The target was a bacterial hydrogenase maturation protease, or possibly one domain of it.

Target sequence: MESNGRKPTLVIGVGNRYRSDDGVGPVVASKLGAMNLPSVVACEESGEGAALMEAWKGAEHVIIIDAASSGSLPGTLHTINAQSQRIPSSFFHYSSHAFSVAEAIELARALGQLPPHLMLFGIEGKDFDAGLGLSPEVERSSEEVLRLMTEQLTTSAIGYVPAVGLLFTHVVT

The starting design was a 65-residue minibinder with two main helices: DLTEEFMRNMRRNVADLRGEWLRAEREGAPPGEVARAKKRFETYLYLYNMAEKVYQRQLAEAAAQ

Co-folded model of the target and the binder:
């Protein structure tokens, strides 16, 4: 589905729903997908890098949402423009996958296969132990992120996706 | 650009994924689980081989400067 000649934004929620706050990406992506916005295609990925590269293949505008583990306060929103920045090794939560999100992005850049517009949003987690559900801080941040993305992606069907990154840098409280 | 640290990590991951697949076979895991482990290893090995070619080209170009 197209709006004003622009391709939909692919939103990939990355994480493991069974590892507490590591489920934040999937939670946001699932809720966003349930809204059936014409400007948005949402999906979930485990964070396995080869699958992630296949998921974004051919997409023009991509947003990845994952848990972050950087030492910031739980619920803090972090943003990275992957076209212009290398991903810090500690940006995403440590994963049990051999081939991580950060590694997939760096490899895709080297192979010339990175989406033209790729933004990464990390929501700082608190608890990554086995378990279902998000900690209160992370849940509140996820709901705020979902609200802002819904507003911006429905109105941004008129605008350009890189401006979304500037907007999301002001979501952090 | 790919770094030596990145390539070392990929090599470690190749070994880890191969080990996961061979352990699954040896321990008699369900056939579907064994097939998935093998596919993960083969996919990653393919990506590693592509990355290695790019990395070696980077080294050669840097040496020529």

The site spanned two helical stretches of the target, one carrying G49, A50 and M53, the other E103, E106, L107, A110 and L111. Target loops supplied E48, R86, A98 and F99, completing a largely hydrophobic surface with several charged residues.

At the start, the binder's N-terminal loop reached target R86 and A110. Its first helix placed F6, M10 and N13 along target E103, L107 and A98, while its second set Y44, L47 and M50 against target F99, A50, L107 and L111. All structures and outcomes described here were computed, and none was tested experimentally.

## Candidate 1: L2Y and L17V

Together, L2Y in the N-terminal loop and L17V in the first helix caused a large predicted loss against the starting design, the first incumbent. Binder L2 had rested on target A110, whereas L17 had no lasting contact with the target. The candidate could not be placed reliably, so the contacts did not reveal which mutation mattered.

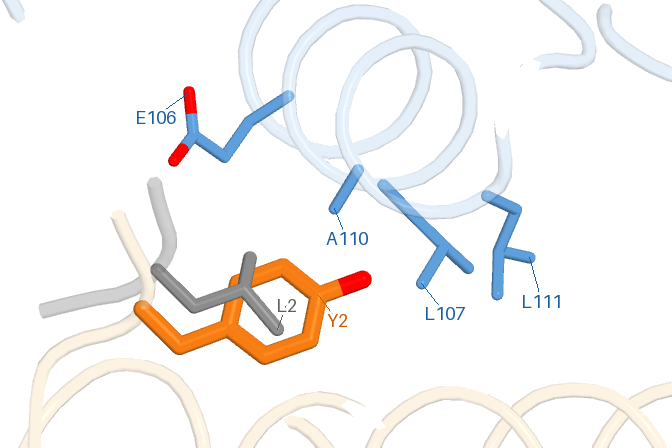
L2Y is shown near target E106, L107, A110 and L111, with the old side chain in gray, the new one in orange and target residues in blue. Each close-up shows one of several predicted models, with close polar atoms joined by dashes; the text follows the consensus of the predictions, so the two can differ.

## Candidate 2: T3Q and M10R

With T3Q in the loop and M10R in the first helix, predicted binding was weaker. Binder T3 had lain outside the interface, but M10 had leaned on target L107. A charged arginine probably suited that hydrophobic neighbour poorly, although the model offered no dependable arrangement to confirm this and T3Q may have contributed.

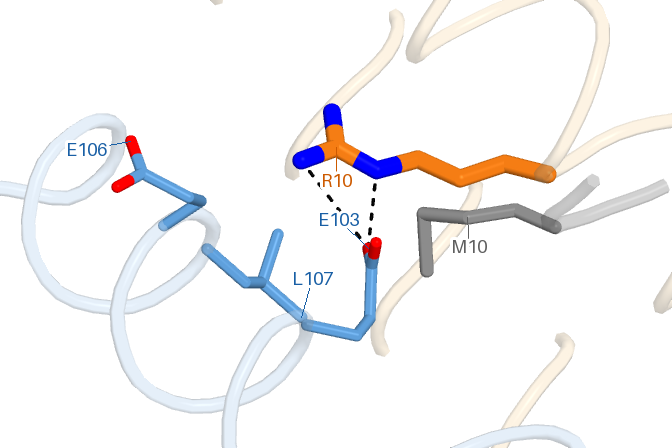
M10R is shown with target E103, E106 and L107.

## Candidate 3: F6I and L47K

F6I in the first helix and L47K in the second made the design far less likely to bind, by the model. Binder F6 had covered target E103 and L107, and L47 had bridged target A50 and L107. The new complex was too uncertain to interpret, but shrinking one partner of target L107 and putting a charge on another plausibly disrupted the packing there.

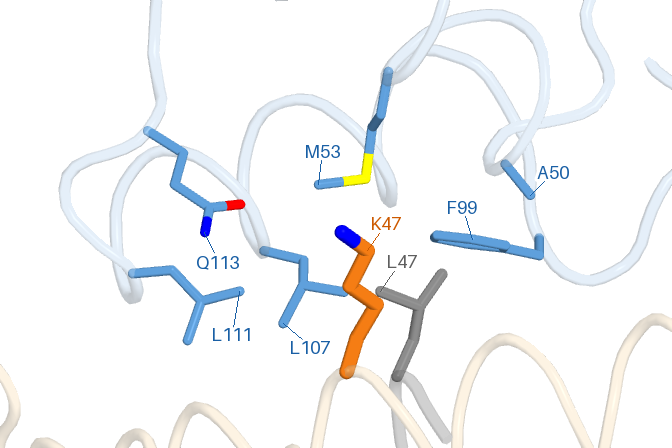
L47K is shown among target A50, M53, F99, L107, L111 and Q113.

## Candidate 4: T3Y and F6N

Predicted affinity decreased sharply with T3Y and F6N. A bulky ring replaced a loop threonine that had no regular target partner, while a small polar amide replaced the ring lying on target E103 and L107. No trustworthy placement emerged, and the two effects could not be separated.

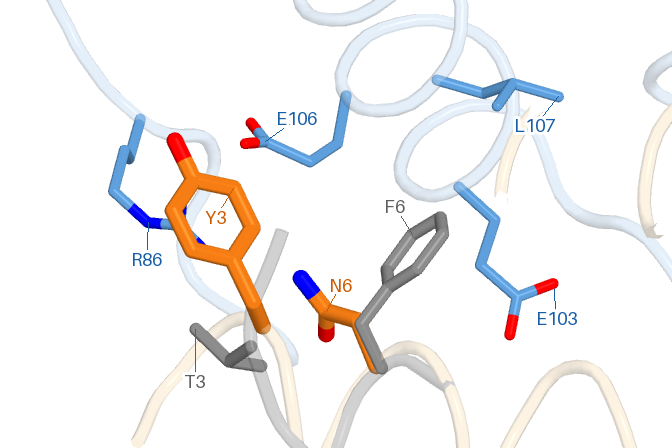
F6N and T3Y are laid onto the earlier design's pose, beside target R86, E103, E106 and L107.

## Candidate 5: F6N and L47Y

Pairing F6N with L47Y left predicted binding about the same, and the starting design remained the incumbent. Binder N6 only grazed target A98 and E103, while L2 lost target A110 and N13 lost target A98. On the second helix, Y47 gave up target L107 but lay against A50, M53 and E54, hydrogen bonding to the last. Binder T43 also reached target E54.

These new contacts may have offset the lost ones. Binder F6 was evidently replaceable in this setting, and position 47 could accommodate an aromatic ring.

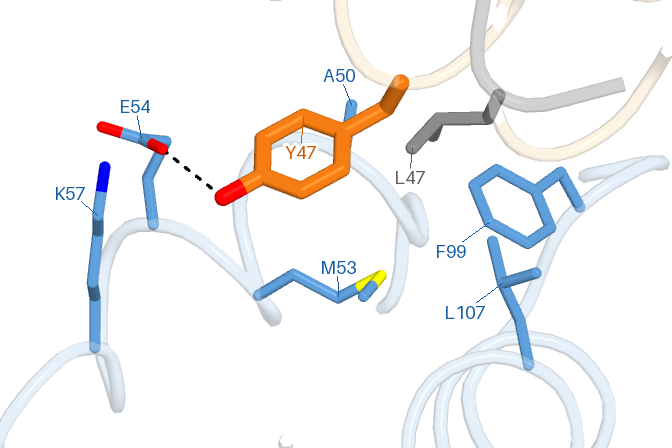
L47Y is shown with target A50, M53, E54, K57, F99 and L107.

## Candidate 6: M10F

M10F, in the first helix, produced a large predicted gain, and this candidate became the incumbent. The methionine had met only target L107, whereas the phenylalanine reached both L107 and F99. Binder Y44 also gained packing against target E48 and hydrogen bonds to the backbone of target G49 and A50.

As the sole mutation, M10F accounted for the gain. Its broad, rigid ring probably filled the hydrophobic space between the target's loop and helix better than a flexible methionine, and may have helped seat the binder's second helix.

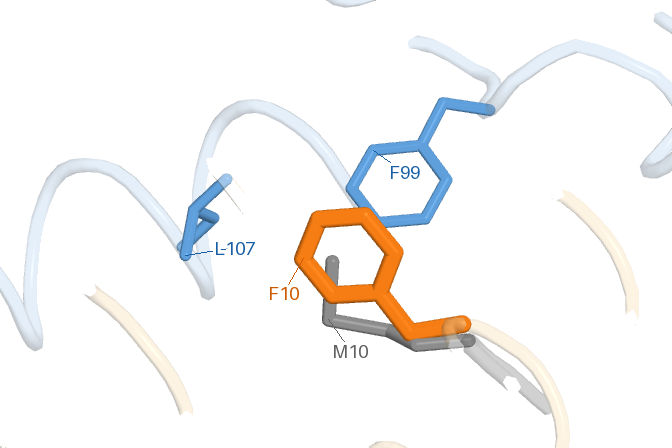
M10F is shown beside target F99 and L107.

## Candidate 7: D1E

D1E, at the N-terminus, made no appreciable difference to predicted affinity and was not kept. A glancing contact with target R86 gave way to an equally faint one with target E106. Neither acidic side chain appeared engaged enough to matter.

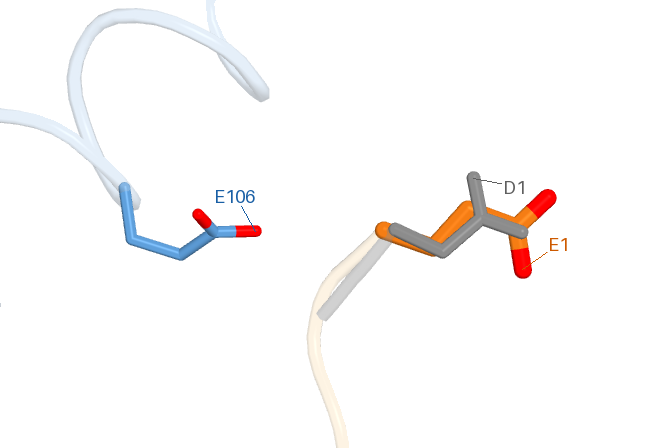
D1E is shown near target E106.

## Candidate 8: N13F and V54A

With N13F in the first helix and V54A in the second, predicted binding was much stronger, and both passed into the new incumbent. Binder N13 had merely brushed target H97 and F99, but F13 settled against F99. Meanwhile, shortening binder V54 reduced its packing on target A110 to light contact with A110 and L111.

Another aromatic ring around target F99 was the likelier explanation, since it could bury hydrophobic surface that asparagine covered poorly. This pair alone could not establish that.

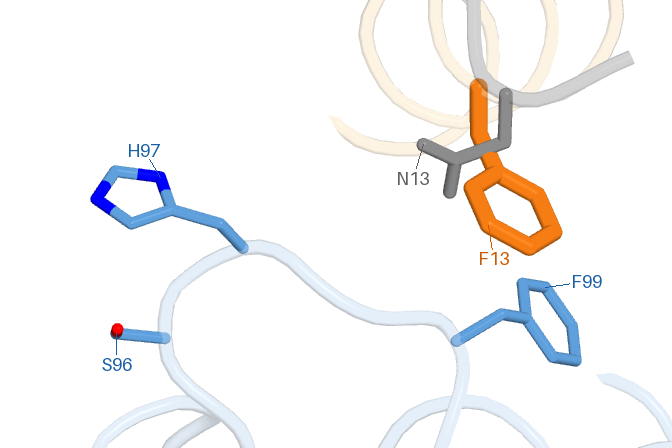
N13F is shown with target S96, H97 and F99.

## Candidate 9: F6H and Y44V

F6H and Y44V, one in each helix, were expected to reduce affinity greatly. Binder F6 had contacted target F99 and E103, while the more polar histidine lay on E103 and E106. Binder Y44 had packed against target E48, A50 and F99 and hydrogen bonded to E48 and the backbone of G49 and A50. The short valine scarcely reached target A50.

Binder L47 also lost target L107. New contacts from binder D1 and L2 to target E106, and from N9 to target A98, did not compensate. Both mutations took a ring away from target F99, a plausible cause of the loss, though their shares were unknown.

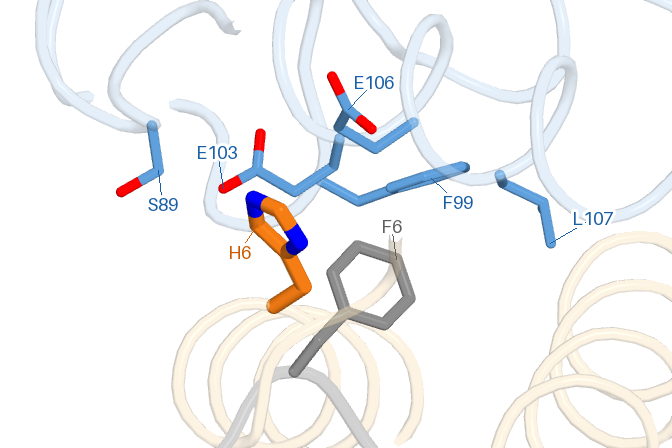
F6H is shown among target S89, F99, E103, E106 and L107.

## Candidate 10: D1G and R18K

Predicted affinity held steady with D1G and R18K, and neither was adopted. Glycine skimmed target R86 much as aspartate had, and neither arginine nor lysine at position 18 of the first helix engaged the target. The N-terminal aspartate's side chain thus appeared dispensable.

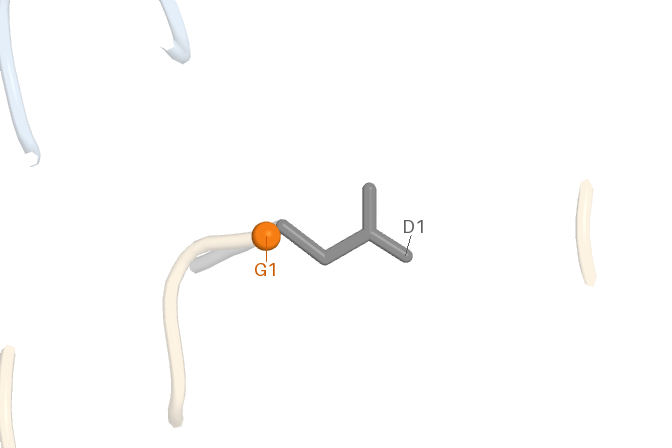
D1G is shown with no target residue close enough to be drawn.

## Candidate 11: A15D and A54V

A15D in the first helix and the reversion A54V left the design about as likely to bind, by the model, so the incumbent stood. Binder position 15 stayed clear of the target. The restored valine regained its packing on target A110, while binder L47 lost contact with target A50. Unless A15D masked an effect, the choice at position 54 mattered little, which supported N13F as the source of candidate 8's gain.

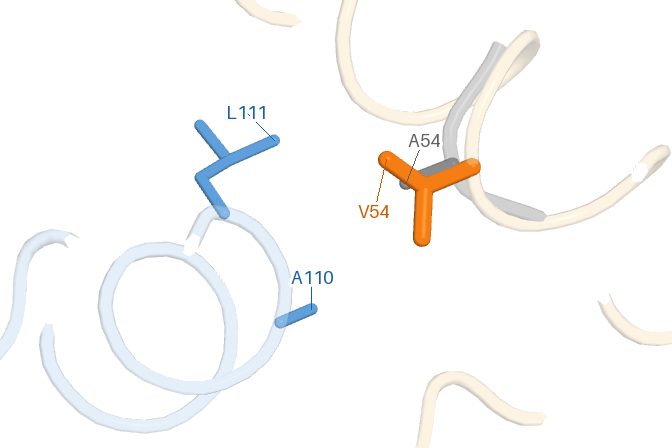
A54V is shown beside target A110 and L111.

## Candidate 12: L47I and A51S

A large predicted loss followed L47I and A51S, both in the second helix. Binder L47 had spanned target A50 and L107, but isoleucine retained only A50. Binder A51 had lightly touched target L107 and L111, whereas serine pressed on L107, and binder F10 lost its contact with that leucine.

Isoleucine branches closer to the backbone than leucine and may have fitted less well, while serine brought a hydroxyl toward a hydrophobic surface. Either seemingly conservative change could have disturbed the packing around target L107.

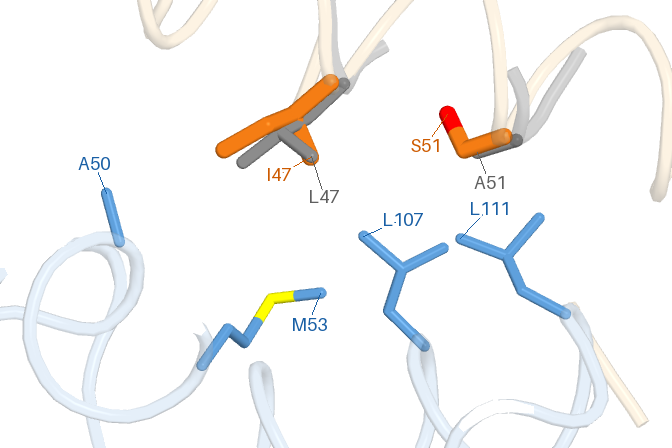
L47I and A51S are shown with target A50, M53, L107 and L111.

## Candidate 13: R40V and M50F

Predicted affinity decreased when the second helix carried R40V and M50F. Binder R40 had lain against target E48 and formed a salt bridge with it, and valine provided neither interaction. Binder F50 contacted target L111 just as methionine had. The missing charge pair was the more visible explanation, but a poorer fit of the new ring could not be excluded.

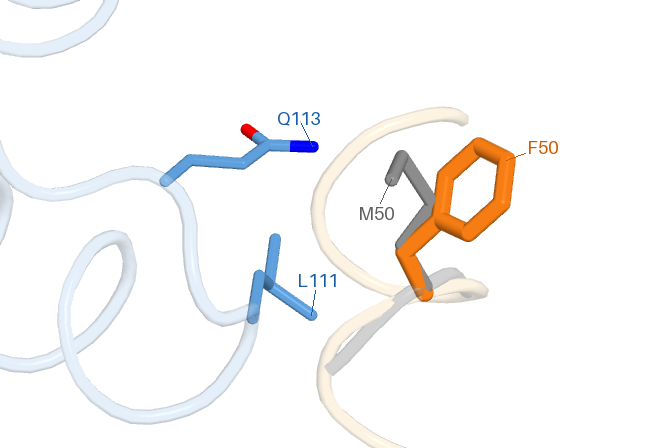
M50F is shown near target L111 and Q113.

## Candidate 14: D1L and L47D

D1L with L47D made predicted binding far weaker. Binder D1 had been only marginally in touch with target R86, whereas L47 had sat on target A50 and L107. The model found no convincing placement for the candidate. The cost of burying a carboxylate on that nonpolar patch was a reasonable inference, consistent with the loss when lysine was tried there, although neither charged replacement was tested alone.

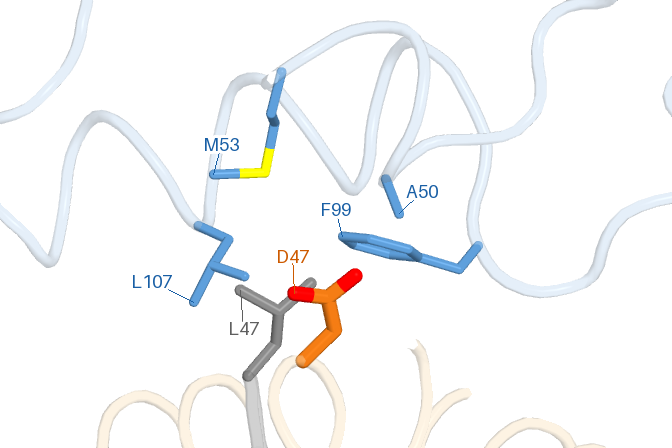
L47D is shown with target A50, M53, F99 and L107.

## Candidate 15: D1M and A51G

D1M and A51G were together expected to enhance affinity, and both were carried into the incumbent. Where binder D1 had only grazed target R86, M1 hydrogen bonded to it through its backbone. In the second helix, G51 kept alanine's faint contacts with target L107 and L111, and binder A54 now rested on target A110.

Removing a methyl group may have let the helix sit closer, despite glycine's usual cost to helix stability. The backbone bond did not require methionine, since D1 had made it in the starting design. Neither mutation could be credited alone.

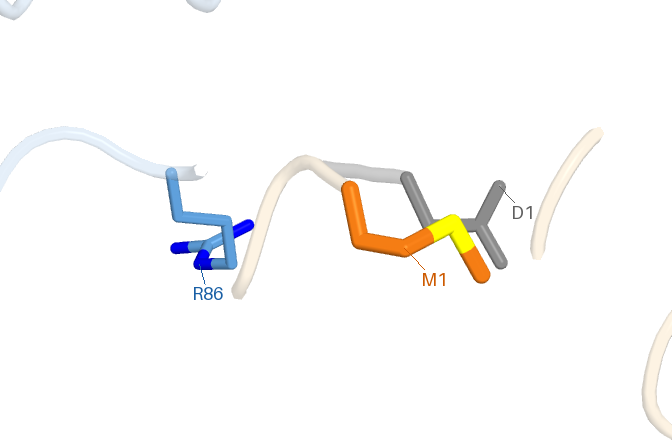
D1M is shown beside target R86.

## Candidate 16: Y44F

Y44F, in the second helix, left predicted binding essentially unchanged and was not retained. Removing the hydroxyl eliminated the hydrogen bonds to target E48 and the backbone of G49 and A50. The ring still lay against target E48, A50 and F99, and binder R40 gained packing on E48. The ring therefore seemed to supply most of this position's value, perhaps because the hydrogen bonds did little more than replace bonds to water.

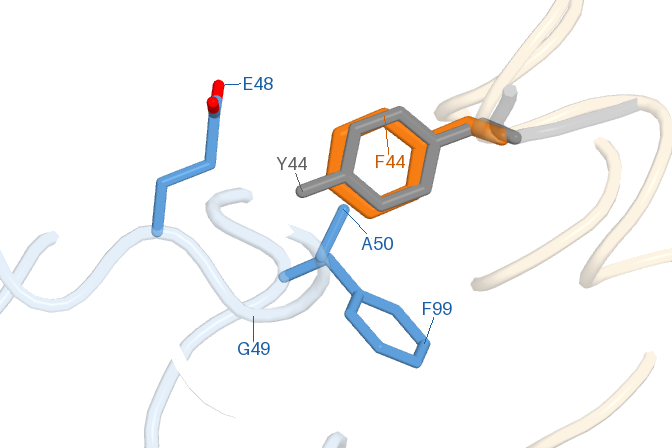
Y44F is shown with target E48, G49, A50 and F99.

## The resulting design

The best design was candidate 15: MLTEEFMRNFRRFVADLRGEWLRAEREGAPPGEVARAKKRFETYLYLYNMGEKAYQRQLAEAAAQ

It carried D1M, M10F, N13F, A51G and V54A. Its predicted binding was much stronger than that of the starting design, and its interface was modelled with confidence.

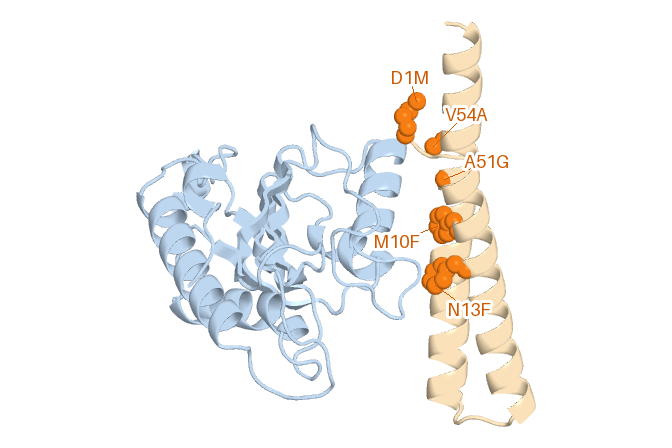
The whole final complex is shown with the target in pale blue, the binder in pale orange and the side chains that differ from the start as orange spheres.

## What the predictions favored

Above all, the predictions favored hydrophobic coverage of target F99 and L107. Phenylalanine at binder position 10 bridged the two and had the clearest support, while another at 13 probably added to it. Binder F6 completed the aromatic group around target F99, although an early candidate tolerated its replacement alongside L47Y.

On the binder's second helix, they favored an aromatic ring at 44, with or without a hydroxyl, and leucine at 47 against target A50, M53 and L107. Paired mutations gave more tentative support to a very small residue at 51 and to arginine at 40 opposite target E48. Binder L2, M50 and A54 covered target A110 and L111, while positions 1, 15, 18 and 54 showed room for variation.

The changes to avoid, all inferred from paired mutations, were charge at binder positions 10 or 47, removal of the rings at 6 and 44 together, and isoleucine at 47 combined with serine at 51. Overall, the predictions favored well-fitted nonpolar side chains at the centre of the site, with charged partners kept to its edge.